# Minibinder swaps against a type I restriction enzyme R protein domain

The starting design was a 65-residue minibinder that laid its first strand along a target strand and its first helix against a neighbouring helical surface. The target was a type I restriction enzyme R protein N-terminal domain-containing protein from Cyanophyceae. All structures and binding effects here, however plausible, were computed rather than measured.

Target sequence: MALTSELAKREILISPVVTELIRFTQAELRIEYPLKVSNYLQGSLDYLLRMGSSHALIVIEAKRDDVESGFTQLLAELVAVDQWEKAPQSTLLVGAVSTGNLWQFGILNRTTKQFTQGLNAYLVPNDLDALMRVLVSVLKDGANAIKE

Starting design: MLFESAEEFLKLRAFVAEQLAKGYDVVIKIDEDGSLVAYAFDDGSDDYENAVAVFTPDGYLEFRR

A model of the two together, with the target as the first chain:
Amino acid sequence: MALTSELAKREILISPVVTELIRFTQAELRIEYPLKVSNYLQGSLDYLLRMGSSHALIVIEAKRDDVESGFTQLLAELVAVDQWEKAPQSTLLVGAVSTGNLWQFGILNRTTKQFTQGLNAYLVPNDLDALMRVLVSVLKDGANAIKE
Amino acid sequence: MLFESAEEFLKLRAFVAEQLAKGYDVVIKIDEDGSLVAYAFDDGSDDYENAVAVFTPDGYLEFRR
Repeated sequence: MALTSELAKREILISPVVTELIRFTQAELRIEYPLKVSNYLQGSLDYLLRMGSSHALIVIEAKRDDVESGFTQLLAELVAVDQWEKAPQSTLLVGAVSTGNLWQFGILNRTTKQFTQGLNAYLVPNDLDALMRVLVSVLKDGANAIKE
Repeated sequence: MLFESAEEFLKLRAFVAEQLAKGYDVVIKIDEDGSLVAYAFDDGSDDYENAVAVFTPDGYLEFRR
């Protein structure tokens, strides 16, 4: 409720969730990571979490009134990760878009090239326990936690 | 707890930005004490003993290799 600026929401809501996520999973975290596959396929990954070579999660910070741009950015970054020499082994690449309070997931199938948004939206703090369970499961077991 | 994590994360972001500007890879982990630590590598190493700089909650350390 006291979160009135977009910057404060990012640092008070998103970063703590990511921190707790690596506490639970021991994932390796990279932030503001410059990924460049080519001049036409590059991005700065707000948060990249990795569980060895098997699973990864990208988290995109989005402004409250621009969640759809967040998903456009997520798709572009997942396409870049698919072409990345260090890409995870899984065929489903997962990311989340968050405004701080709102969290939603997207999945890129590397084989079919289809991008799918998850059906559920999670509101922090009310849905925090459910959100954390999904995030942990994505890092440990992959996209099955969020597939319909 | 969320507020303490946010302040710690802001300091971490500053460290990361500095190391990325040098062209280093920066990996963030939780150590065995439960604290956030970050390791910077100049050669793509994944061996933490080879880090050229380390961030801890108490401060920032550089190592010469």

Binder Ile28 paired its backbone with target Leu29, while binder Arg13 formed salt bridges with target Glu11, Glu32 and Glu61. Each mutant was made from the template, the best design up to that point. Residues below belong to the binder unless marked as the target's.

1. The L2F+R13N+I30M mutant was predicted to lose affinity. In the helix, Asn13 kept a hydrogen bond to target Ser15 but lacked the charge for arginine's salt bridges. Met30 lay against target Arg23 and Gln26, Phe2 only grazed the surface, and the binder shifted. Lost charge pairing was a plausible cause, though no swap was isolated.

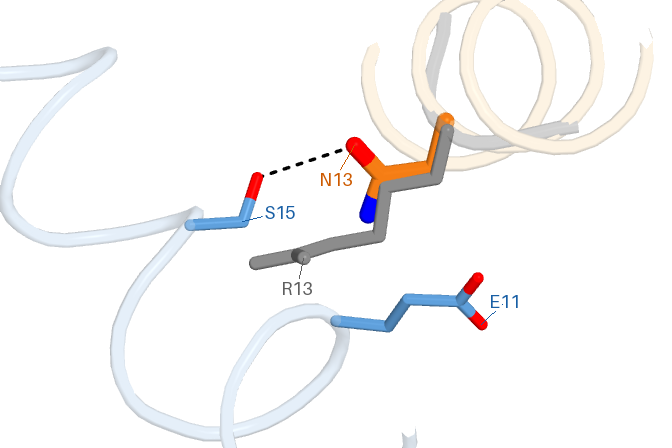
R13N near target Glu11 and Ser15, with the old binder overlaid on the new pose, the old side chain gray, the new one orange and target residues blue. Only one of the repeated predictions is pictured each time, with dashes for its possible hydrogen bonds; only those that persist from model to model count as bonds in the text.

2. With R13Y+K29Q in place, the target was engaged worse in the model than by the template. Tyr13 gave up the glutamate cluster for target Ser15 and Thr19 as the binder moved. On the strand, Gln29 scarcely reached target Glu28, where Lys29 had rested. Both swaps removed positive charge near acidic groups, which probably hurt.

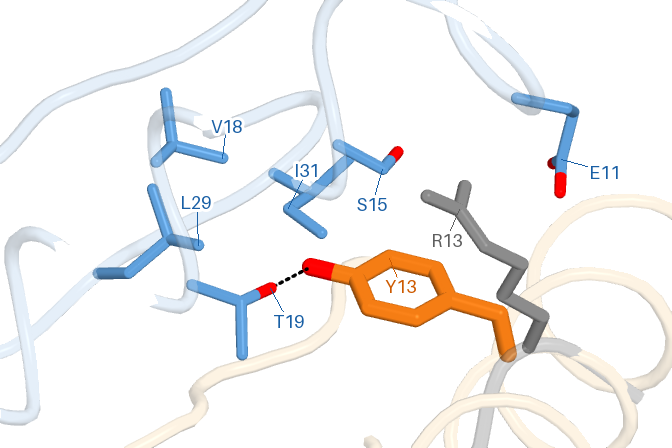
R13Y with target Glu11, Ser15, Thr19 and Ile31.

3. After F9R+V16I, the complex was expected to form far less readily. Phe9 had nestled against target Ser15, Ile31 and Tyr47, whereas Arg9 found no lasting partner in the shifted pose. Ile16 kept valine's contact with target Ile31. The partly hydrophobic patch may have suited a ring better than a charge.

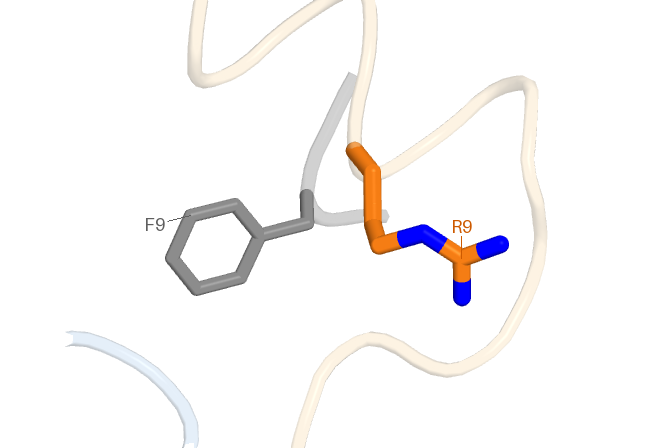
F9R, with no target residue near enough to be drawn.

4. The R13F+V27K mutant was predicted to lose much of its affinity. Phenylalanine could not replace the salt bridges of Arg13, and lysine took the place of a strand-favoring valine beside target Glu28. The binder could not be placed reliably, so its new contacts were unknown.

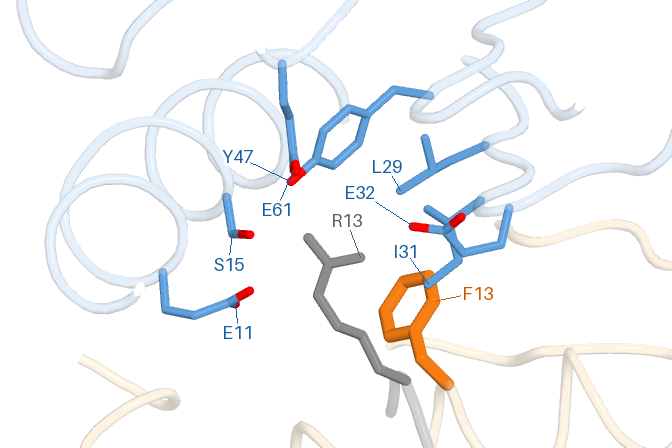
R13F overlaid on the earlier pose, with target Glu11, Glu32, Tyr47 and Glu61.

5. With V16Y+I28M+K29Y in place, modelled engagement was far worse than the template's. Val16 and Ile28 had both touched target Ile31, and Lys29 had met target Glu28. Larger side chains might have crowded this seam, but no dependable pose emerged to confirm that.

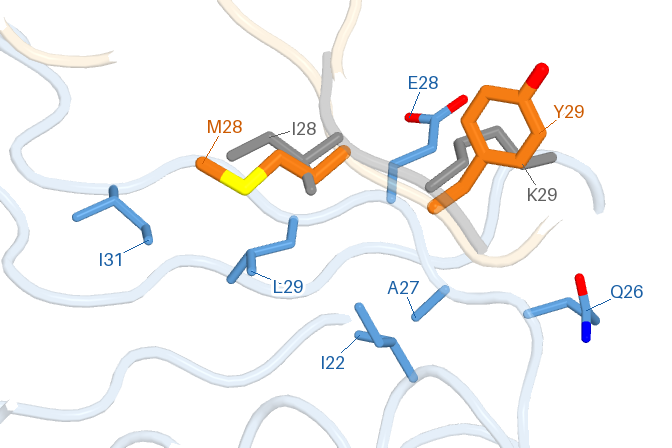
I28M and K29Y with target Ile22, Glu28, Leu29 and Ile31.

6. After M1F+R13A, the complex was computed to form far less readily. Phe1 gave the previously free terminus contacts with target Pro16 and Arg23, but Ala13 only brushed target Arg10 and Leu13, and the binder shifted. The terminal contacts apparently could not make up for arginine's polar network.

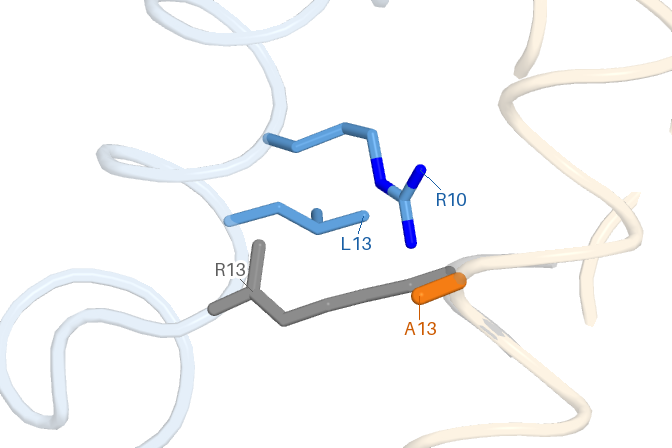
R13A with target Arg10 and Leu13.

7. The L2M+F9L+L10I mutant lost predicted affinity. Met2 reached target Arg23, but Leu9 merely skimmed target Thr19, and Ile10 lost leucine's contact with target Glu11. Arg13 also lost its salt bridge to that glutamate, suggesting that the helix had loosened as the pose changed.

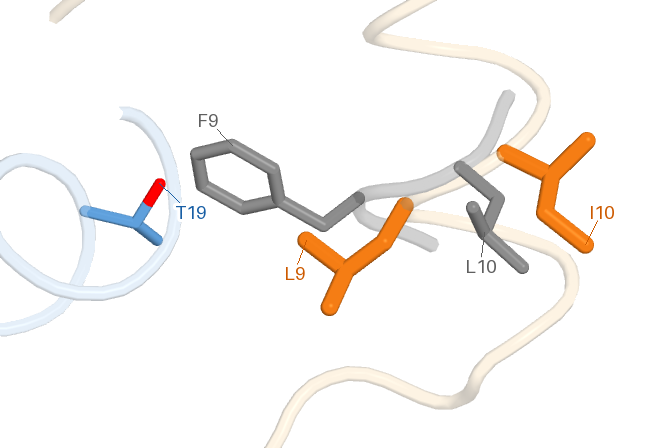
F9L and L10I with target Thr19.

8. With M1I+I28L+K29R in place, the target was predicted to be engaged less well. Leu28 preserved the backbone pairing with target Leu29 but no longer touched target Ile31. Arg29 exchanged contact with target Glu28 for a hydrogen bond to target Gln26, and position 1 stayed free. Poorer packing along the strand may have contributed.

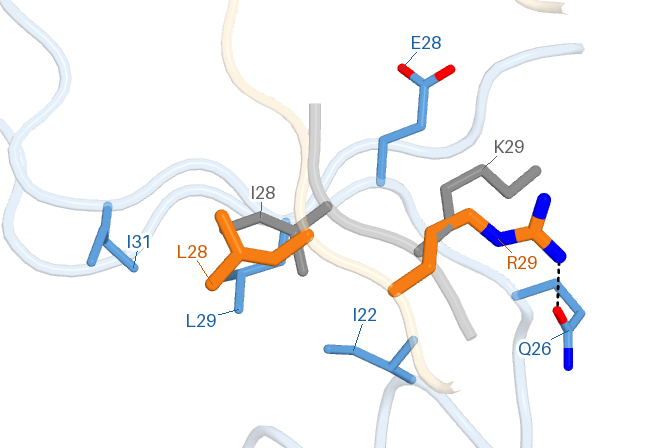
I28L and K29R with target Gln26, Glu28, Leu29 and Ile31.

9. After R13I+V16M, the complex was expected to form much less readily. A hydrophobic residue replaced the charge facing the target's glutamates, and a longer chain replaced the valine against target Ile31. Either could have been responsible, as the model gave no trustworthy placement.

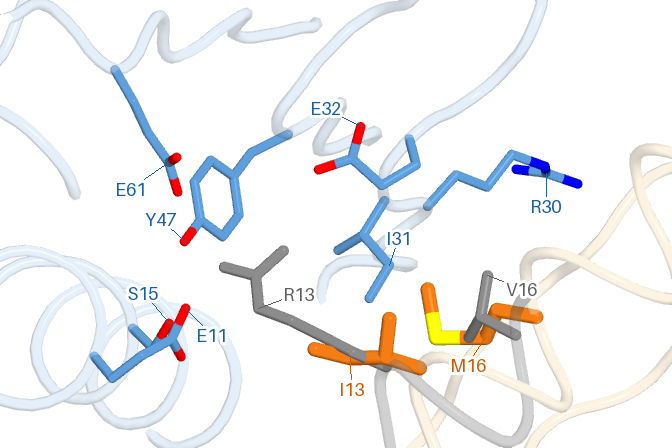
R13I and V16M overlaid on the earlier pose, with target Glu11, Ile31, Glu32 and Glu61.

10. The L2V+F9Y+V27E mutant suffered a large predicted loss of affinity. Val2 met target Thr19, and Tyr9 lay against target Leu7, Arg10, Glu11 and Ile31, but Arg13 lost its salt bridge to target Glu11 as the binder moved. Glu27 also put a negative charge beside target Glu28, a likely source of repulsion. The starting design remained the template.

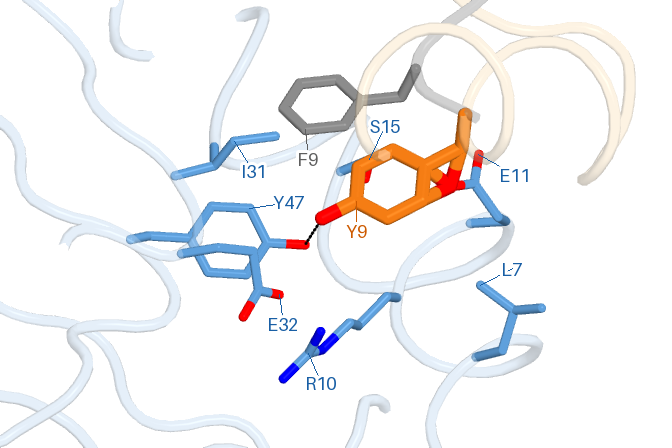
F9Y with target Leu7, Arg10, Glu11 and Ile31.

11. With D25W+I28V+I30M in place, the target was engaged better in the model, and this mutant became the template. Asp25 had formed a salt bridge with target Arg30, whereas Trp25 spread across target Arg30, Glu32, Tyr33 and Pro34. Val28 kept the backbone pairing and touched target Ile22 instead of Ile31, and Met30 met target Arg23 and Gln26. The binder shifted, taking Ala6 and Leu10 off target Glu11. The broad indole ring plausibly helped, although the three strand swaps were not separated.

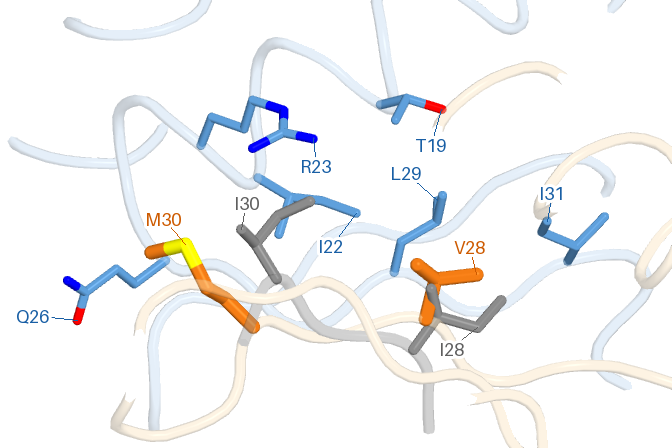
I28V and I30M with target Ile22, Arg23, Gln26 and Leu29.

12. After L12Y+V27L, the complex was predicted to form more readily, and both swaps were carried forward. In the helix, Tyr12 settled against target Thr19, which Leu12 had hardly reached. Leu27 kept valine's contact with target Glu28 and added target Arg30. Both larger side chains seemed to fill space at the interface.

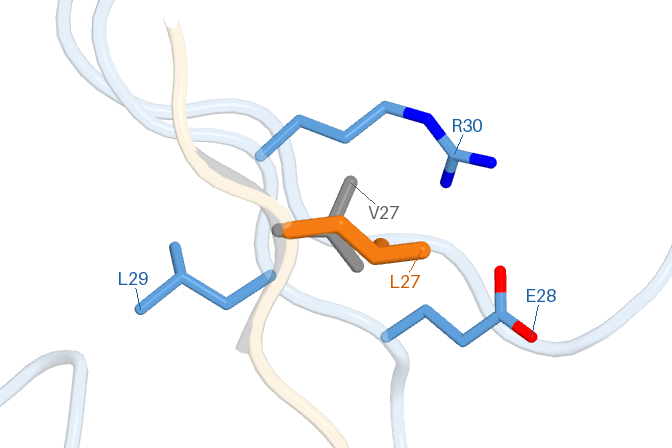
V27L with target Glu28, Leu29 and Arg30.

13. The F9D+L27Y mutant was predicted to keep about the affinity of the template, which stayed unchanged. Phe9 by now only grazed target Pro16. Asp9 gained a salt bridge with target Arg23 but sat near the like charge of target Glu20, while Tyr27 kept leucine's contacts and added a hydrogen bond to target Glu28. Gains and costs may have cancelled.

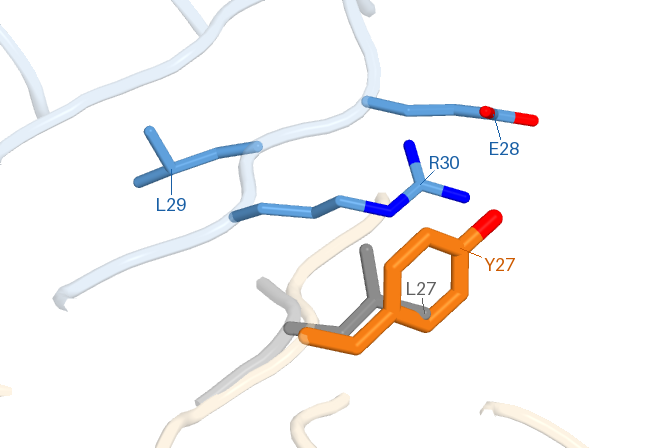
L27Y with target Glu28, Leu29 and Arg30.

14. With R13N+A38L in place, computed engagement improved, and this mutant became the template. Arg13 had been left only brushing target Glu11 and Ile12. The shorter Asn13 hydrogen-bonded to target Ser15 and the backbone of target Glu11. Unlike in mutant 1, R13N had no salt bridges to sacrifice, which may explain the different result. Position 38, on the second strand, made no lasting target contact before or after, though an effect through the fold remained possible.

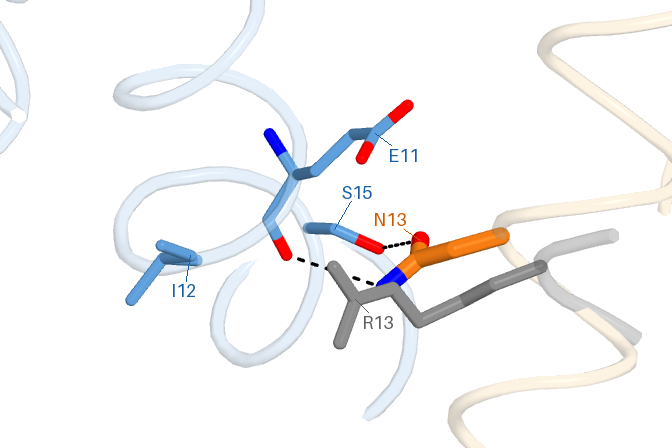
R13N with target Glu11, Ile12 and Ser15.

15. After A14D+W25N+G44P, the complex was expected to form far less readily. Of tryptophan's broad footprint, Asn25 retained only target Pro34. In a loop, Pro44 leaned on target Tyr33 and Pro34, which glycine had only skimmed, but this apparently did not compensate. Position 14 stayed out of the interface.

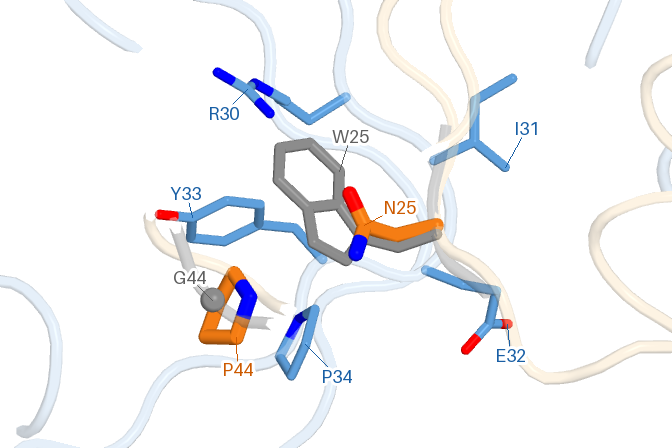
W25N and G44P with target Arg30, Glu32, Tyr33 and Pro34.

16. The W25N+G44P mutant was also predicted to lose much of the template's affinity, so A14D was not needed for the drop. Asn25 and Pro44 each rested only on target Pro34. Losing the indole was the likeliest cause, though proline could also have strained the loop.

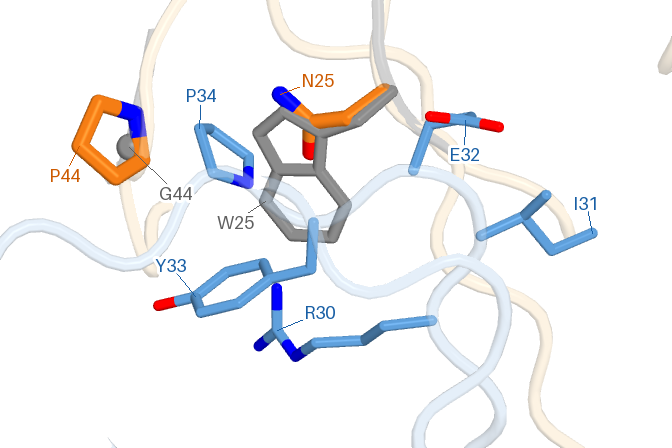
W25N and G44P beside the target stretch from Arg30 to Pro34.

The best design was mutant 14, which carried L12Y+R13N+D25W+V27L+I28V+I30M+A38L. It was predicted to bind far better than the starting design, with a confidently modelled interface.

Final design: MLFESAEEFLKYNAFVAEQLAKGYWVLVKMDEDGSLVLYAFDDGSDDYENAVAVFTPDGYLEFRR

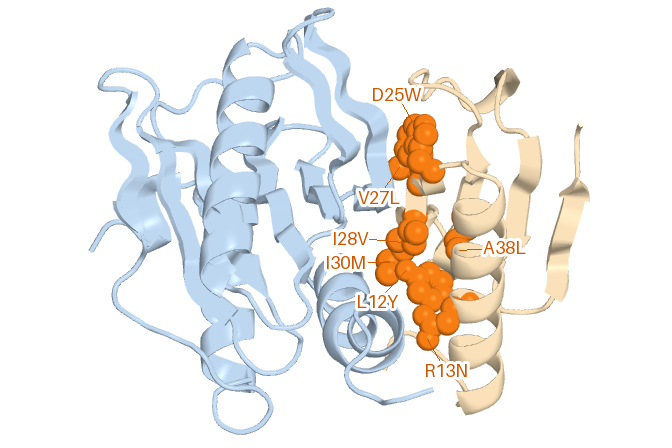
The final complex, with the target pale blue, the binder pale orange and side chains that differ from the start as orange spheres.

Overall, the predictions favored a binder anchored by strand pairing, with Val26 and Val28 bonded to the backbone of target Ile31 and Leu29. Along that strand they favored a broad aromatic at 25 over target Arg30 to Pro34, leucine or possibly tyrosine at 27, a compact valine at 28 and methionine at 30. Lys29 paired with target Glu28, and Asp46 with target Arg30 and Lys86. On the helix, the favored design had tyrosine at 12 against target Thr19 and aliphatic residues at 16 and 20 against target Ile31. Position 13 called for a polar group matched to the pose: arginine while it reached the glutamate cluster, and asparagine once it no longer did.

Because swaps came in groups, these preferences were inferences. The predictions argued against shrinking Trp25, placing an acid at 27 beside target Glu28, enlarging Val16 or making position 13 hydrophobic, and against replacing Phe9 while it was still seated on target Ile31 and Tyr47.